A minibinder for a bacterial guanine-specific ribonuclease

We start with a 73-residue helical minibinder that sits with its third helix against a patch of target made mostly of loops. That target is a bacterial guanine-specific ribonuclease with a cold-shock DNA-binding domain, and the sequence here may be just one domain of it.

Target: MAPSASSTKSAAADGTCDLSGLPPEADKTVELIQAGGPFPYPRNDGVVFGNYEGRLPKHERGYYHEYTVPTPGSKHRGKRRIVTGGAPQNDPPEYYYTGDHYESFCLIGGM

Starting design: NFFGGNPMTKKEFKEKLAYLKREAKKLLKEYKKAGYPQEIINETKRALDMLDKASTAEQLRKIFAIVYKLGHY

Predicted starting complex, target first:
């Protein structure tokens, strides 16, 4: 009997995920966050994420910032994002990934 | 802080409702002009329909979150 699908479903699962299991563009986005840019979507990348649906833990406004994870071949920004939590913004304690336009997140775990 | 912490007055409800309708209509116009996927256009139309029927602050808070995400495509 084949093992069931990984407990880490692509971006739709809650809990944690490994950076190595995410699209390779996520790794580049993390690199850019830590470098402080420059970002591919300068008007969108690095802005405050409001968390108005409360899918992430509750914090003050300004705790979360969002960044585009580019989707290859897309003419639009697509649905993939990394949301950082905490300070400093370029070395935050938390990185979350969403592949479904903020409908679900996983916390990118230590590797 | 769009909603704040206090109960919403009738005046605040009307103002915030009008604001959200304007934002959703603006997004719909932009998405149609730019040729966005029909799914996103349909989601925006549904948000406008929900706004037309909204009568409580709780409904308005839910619709705000929807319009907010639509604006981040």
């Amino acid at each position: 009997m084949a093992p069931s699908a990984s407990s880490t479903k692509s971006a739709a699962a809650d809990g944690t995920c490994d950076l190595s299991g995410l699209p390779p563009e996520a790794d580049k986005t993390v690199e850019l966050i830590q470098a402080g840019g420059p970002f591919p979507y300068p008007r969108n990348d690095g802005v405050v994420f409001g968390n108005y649906e409360g899918r992430l833990p509750k914090h003050e406004r300004g705790y979360y910032h969002e960044y585009t994870v580019p989707t290859p071949g897309s003419k639009h920004r697509g649905k993939r994002r990394i949301v950082t939590g905490g300070a400093p913004q370029n070395d935050p304690p938390e990185y979350y990934y969403t592949g479904d336009h903020y409908e679900s997140f996983c916390l990118i775990g230590g590797m | 802080n769009f909603f704040g912490g206090n109960p919403m007055t009738k005046k605040e409800f009307k103002e915030k409702l009008a604001y959200l309708k304007r934002e959703a209509k603006k997004l719909l116009k932009e998405y149609k002009k730019a040729g966005y996927p029909q799914e996103i256009i349909n989601e925006t139309k549904r948000a406008l329909d929900m706004l037309d029927k909204a009568s409580t602050a709780e409904q308005l808070r839910k619709i705000f979150a929807i319009v907010y995400k639509l604006g981040h495509y």

Along that helix, binder F64 rests on target Y52, and binder A65 on target E53. Binder Y68 lies against the target's F49 and Y52 and hydrogen-bonds to its G50 backbone. Binder K69 touches target Y102 and forms salt bridges with target E53 and E103, close to the target's positive R55. Binder H72 hydrogen-bonds to target E66, touches target Y102, and bonds through its backbone to target R77, R81 and H101. From the loops, binder Y73 meets target K79 and H101, and binder Y36 meets target H76.

Every structure and outcome we will see is computed, not measured. Mutations are always in the binder, and each trial is compared with the running best.

Trial 1, P37S/H72I, is predicted to bind much more weakly. P37 only grazed target H76, but H72 bonded to target E66, which isoleucine's side chain cannot do. That may be the cost, though the variant has no dependable placement on the target, so we cannot inspect its contacts.

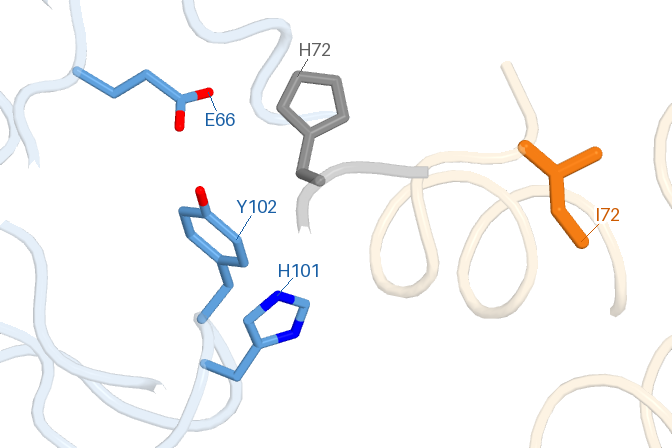
H72I laid onto the earlier design's pose near target E66, H101 and Y102, with the old side chain gray, the new one orange and target residues blue. In every panel, a dashed line is a polar contact in that particular model; some don't hold up in repeat predictions, and the text doesn't count them.

Trial 2 brings F64Y/Y73F, a far poorer predicted binder. A hydroxyl is added to the ring on target Y52, and one is removed from the ring by target K79 and H101. The position of the binder becomes uncertain, and either mutation could be responsible.

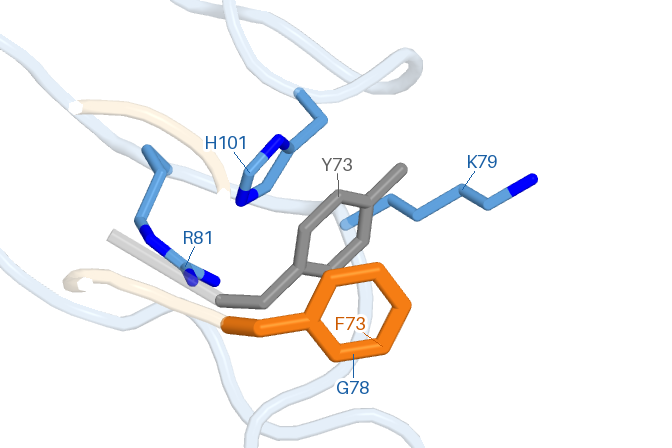
Y73F beside target G78, K79, R81 and H101.

With Y36F/E39M/Y68H/Y73H in trial 3, predicted binding is much weaker. Three tyrosines that touched the target change together, along with E39, which brushed target K79. Histidine at 68 probably cannot reach the target's G50 backbone as tyrosine did, but no clear complex emerges to confirm it.

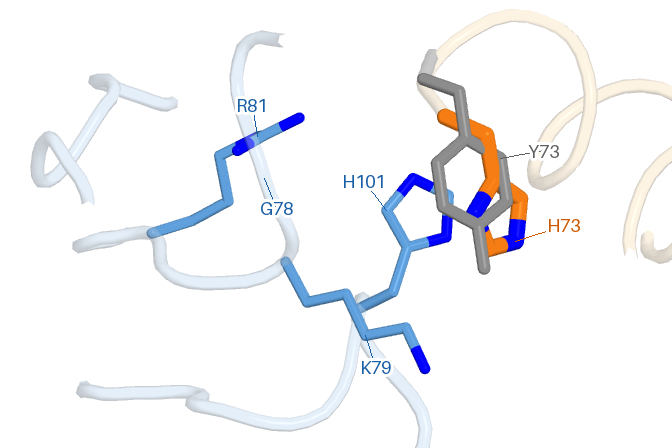
Y73H laid onto the earlier design's pose, near target K79, R81 and H101.

Trial 4, P37E/Y73R, is also a much poorer predicted binder, without a settled arrangement. Arginine replaces the ring that lay against target K79 and H101, so repulsion from K79 is plausible. Losing the proline near target H76 could also loosen the binder's loop.

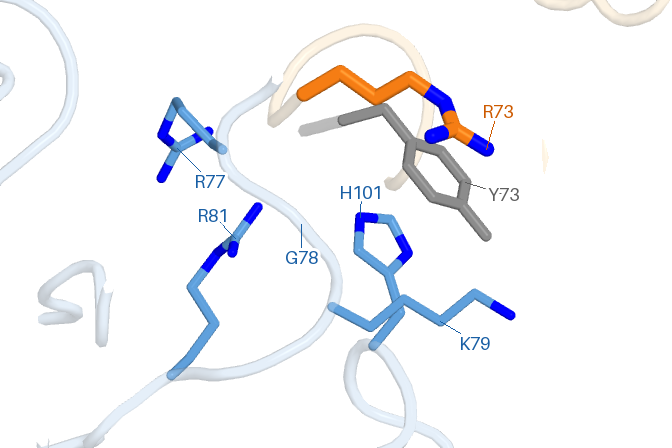
Y73R among target R77, K79, R81 and H101.

In trial 5, E39Q/F64L is predicted to bind far more weakly. Glutamine removes a negative charge near target K79, and leucine takes away the flat ring that met target Y52. Both could matter, and the unreliable structure does not separate them.

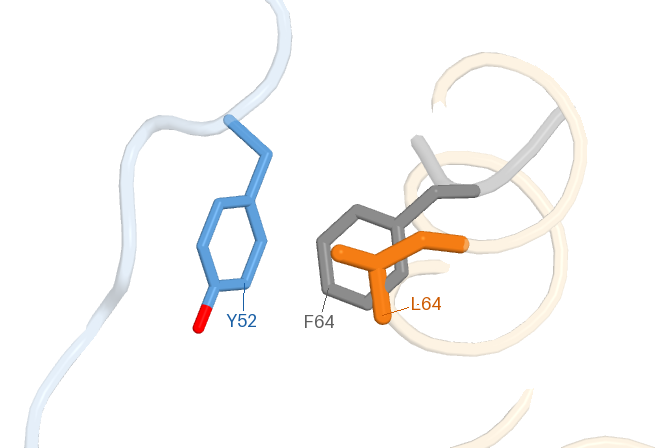
F64L next to target Y52.

Trial 6 tries E39R/Y68M, and the predicted binding weakens sharply. Methionine has neither a ring for target F49 and Y52 nor a hydroxyl for target G50, while arginine brings like charge toward target K79. Again, the binder finds no definite place.

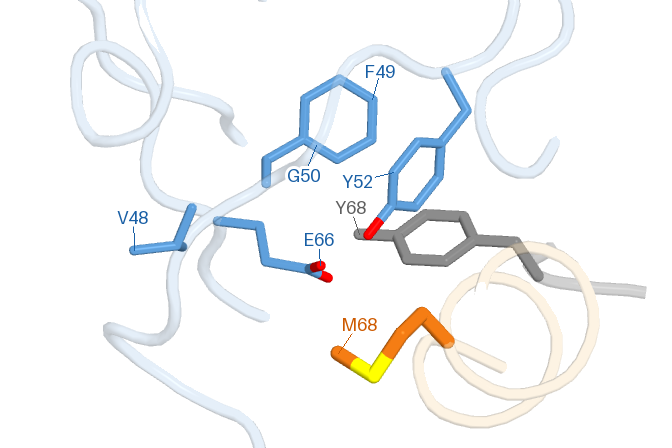
Y68M near target F49, G50 and Y52.

Trial 7 is F64Y alone, and it makes a far poorer predicted binder. One added hydroxyl is enough to leave the docking in doubt. Perhaps the spot against target Y52 has no room or partner for a polar tip. This mutation could account for trial 2, so that result says little about Y73F.

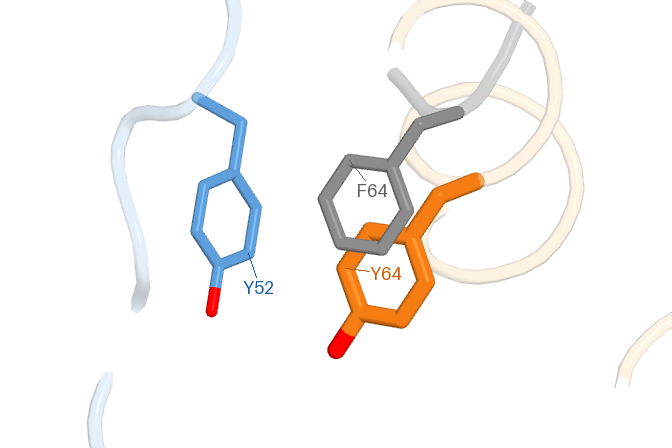
F64Y beside target Y52.

For trial 8, Y36H/Y68K, the prediction is much weaker binding. The ring against target H76 shrinks, and a flexible, charged chain replaces the one against target F49 and Y52. Lysine seems a poor match for that aromatic surface, though no trustworthy complex shows it.

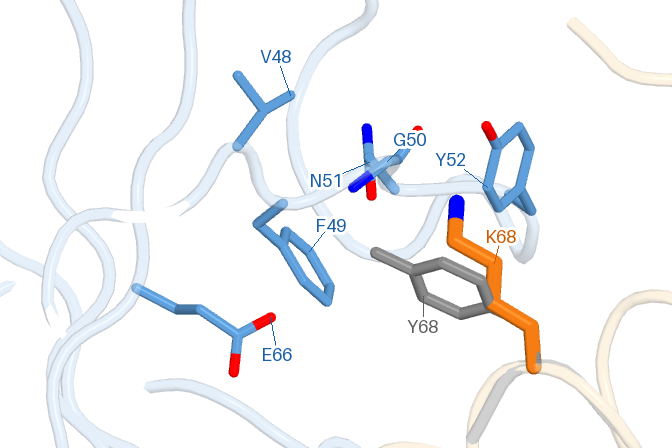
Y68K laid onto the earlier design's pose, near target F49, G50 and Y52.

Trial 9, Y36K/F64R/Y68Q/Y73Q, is predicted to bind far more weakly. The rings that met target H76, Y52, F49 and H101 all give way to flexible polar chains. Losing so much flat surface probably explains why the binder no longer seats clearly, but we cannot rank the mutations.

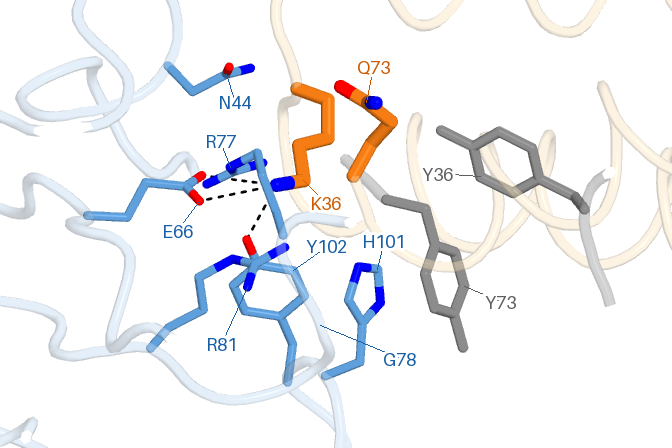
Y73Q and Y36K, with target N44, E66, R77, R81 and H101 among the residues drawn.

In trial 10, the single mutation Y68F gives a much poorer predicted binder, with no reliable placement. The ring that lay on target F49 and Y52 remains, and only its hydroxyl goes. We can infer that the hydrogen bond to the target's G50 backbone helps fix the helix in position.

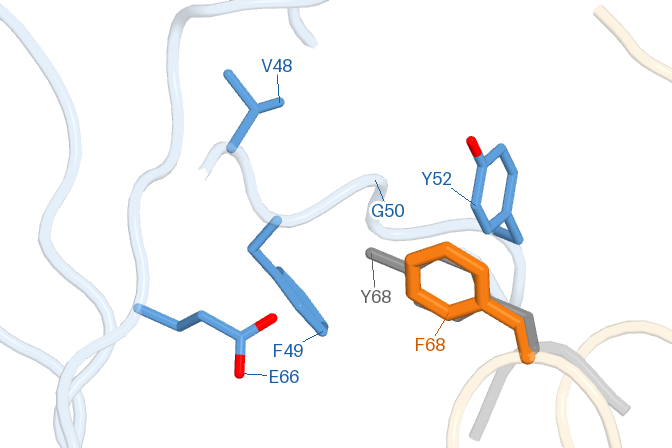
Y68F facing target F49, G50 and Y52.

Trial 11 makes F64V, which is predicted to bind much more weakly and leaves the fit unresolved. Valine is nonpolar but short, probably too short to cover target Y52, and it is less comfortable in a helix. Taken with F64Y, this suggests a position particular about both size and polarity.

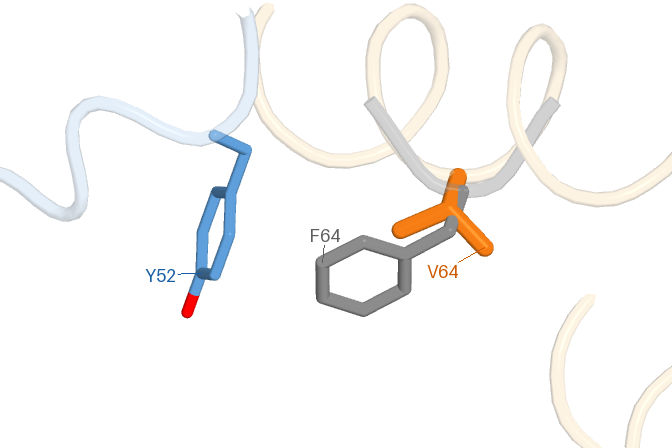
F64V alongside target Y52.

Y36N/F64Y, in trial 12, is a far poorer predicted binder with an uncertain pose. Asparagine removes the ring against target H76, but F64Y already had this effect alone, so we learn little about position 36.

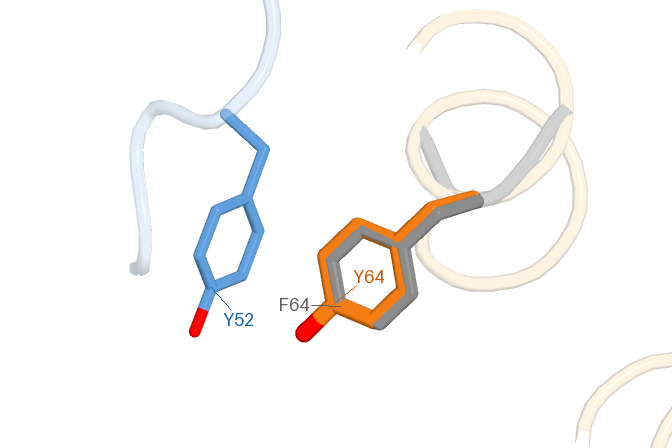
F64Y laid onto the earlier design's pose, beside target Y52.

Trial 13 combines E39F/A65K/Y68M/K69S, and binding is predicted to be much weaker. Serine gives up the salt bridges to target E53 and E103, lysine adds bulk by target E53, and phenylalanine removes the charge near target K79. No convincing complex forms, and losing the Y68 hydroxyl might be explanation enough. The starting design is still the running best.

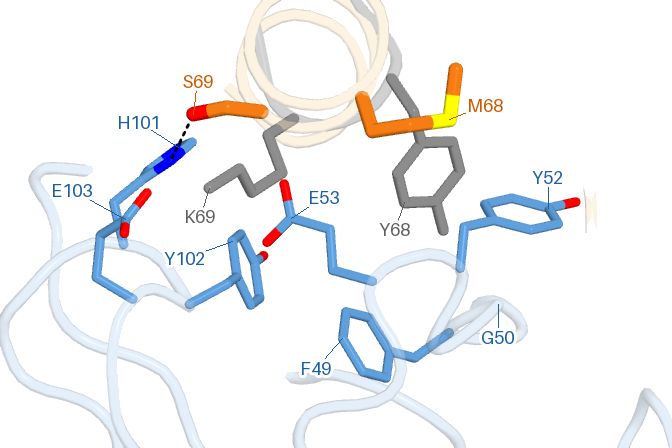
K69S and Y68M near target F49, G50, Y52, E53, Y102 and E103.

Trial 14, A34K, is predicted to bind more tightly. The alanine, in the first helix, had no steady target contact, and the lysine only skims target H76. Elsewhere, the backbone of binder G35 gains a hydrogen bond to H76, while binder A65 and Y68 settle against target Y52 and G50 respectively. Binder H72 loses its backbone bond to target H101, and binder Y73 its contact with target K79. The benefit therefore looks indirect, perhaps a small shift in seating. A34K is carried forward in the new running best.

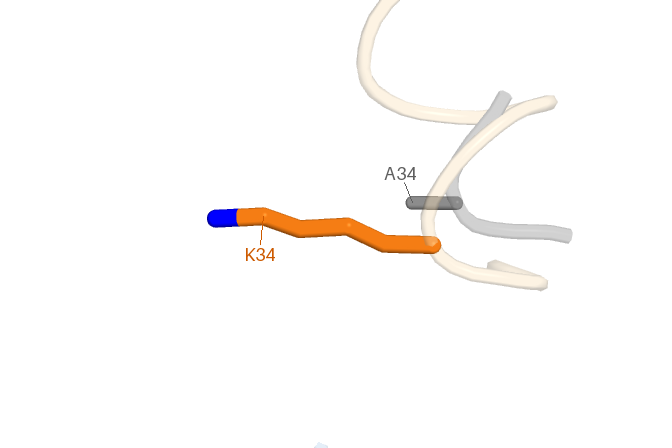
A34K, with no target residue close enough to be drawn.

Trial 15 adds A65G/Y73S, which yields a much poorer predicted binder that cannot be placed with confidence. In the running best, A65 touches target Y52, while Y73 lies on target G78 and H101 and bonds through its backbone to target R77 and H101. Both side chains shrink, removing surface from two parts of the interface, and neither mutation is kept.

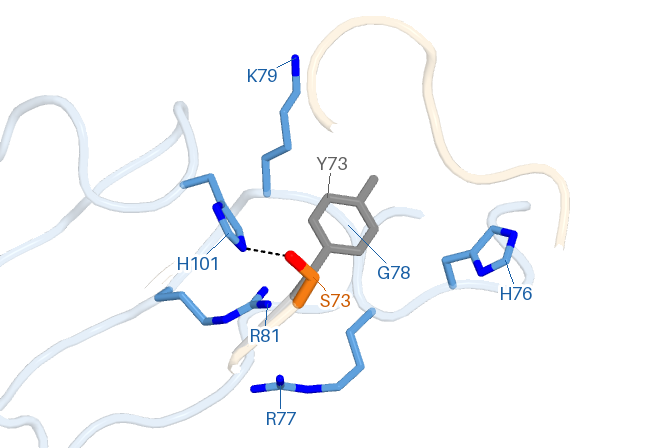
Y73S near target R77, G78, K79 and H101.

With L27Y/H72R, trial 16 is a better predicted binder. Position 27 has no steady target contact before or after. At 72, the hydrogen bond to target E66 becomes a salt bridge, and the side chain still lies against target Y102. Its backbone keeps its bonds to target R77 and R81 and switches from target Y102 to H101. Binder Y73 regains target K79, although binder G35 loses its bond to target H76 and binder K69 lets go of target H101. Pairing a positive charge with E66 is the natural explanation, but L27Y may contribute. Both join the running best.

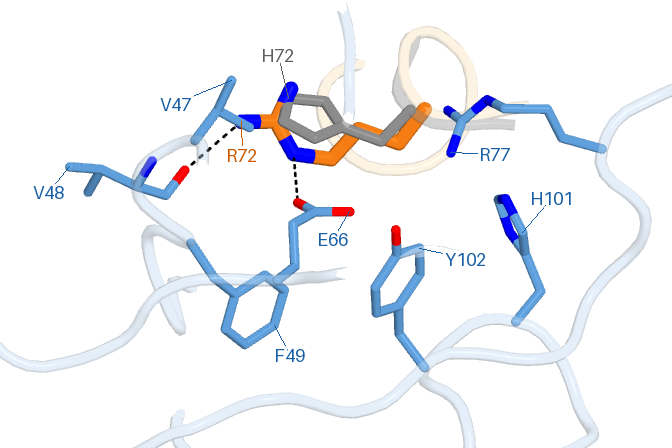
H72R with target E66, R77, H101 and Y102 among its neighbors.

Trial 17, T44A/R61K/A65G/K69L, is predicted to bind more tightly. Positions 44 and 61 make no steady target contact in either form. Glycine at 65 leaves target Y52 and only brushes target E53. Leucine at 69 keeps the contact with target Y102 but gives up the salt bridges to target E53 and E103. It also removes a positive charge near target R55, which may compensate, though the contacts do not settle the cause. All four are carried forward. Since A65G is tolerated here, Y73S becomes the likelier problem in trial 15.

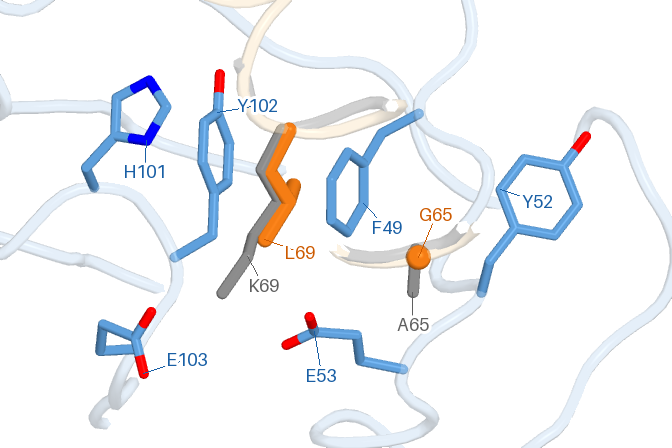
K69L and A65G near target Y52, E53, Y102 and E103.

The overall best thus carries L27Y/A34K/T44A/R61K/A65G/K69L/H72R. It is a far better predicted binder than the start, with a confidently modelled interface. In it, binder G35, Y36 and P37 gather around target H76, and binder E39 forms a salt bridge with target K79.

Final design: NFFGGNPMTKKEFKEKLAYLKREAKKYLKEYKKKGYPQEIINEAKRALDMLDKASTAEQLKKIFGIVYLLGRY

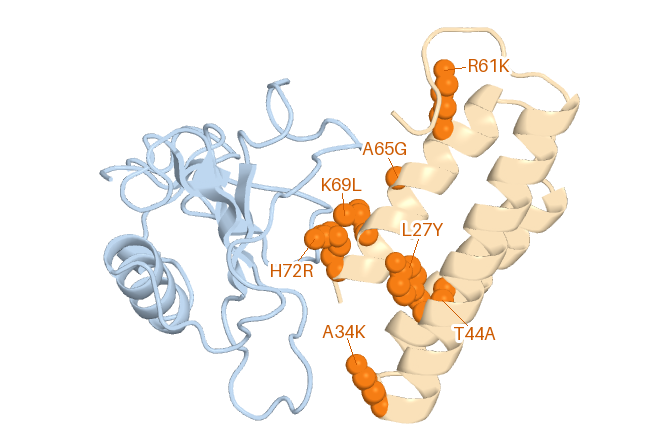
The whole final complex, with the target pale blue, the binder pale orange and side chains that differ from the start as orange spheres.

So what does this target want? The predictions most clearly favor phenylalanine at binder position 64, against target Y52, and tyrosine at 68, covering target F49 and Y52 and bonding to the G50 backbone. They argue against adding a hydroxyl or shrinking to valine at 64, and against removing the hydroxyl at 68.

With less certainty, because these mutations came in groups, they favor arginine at 72 to pair with target E66, its backbone held by target R77, R81 and H101. Position 69 accepts a nonpolar leucine against target Y102, and 65 can be as small as glycine. Lysine at 34 helps by itself, apparently indirectly. Binder Y36, P37, E39 and Y73 are best left to meet target H76, K79 and H101, since every variant altering them is predicted to bind more weakly, although none was changed alone.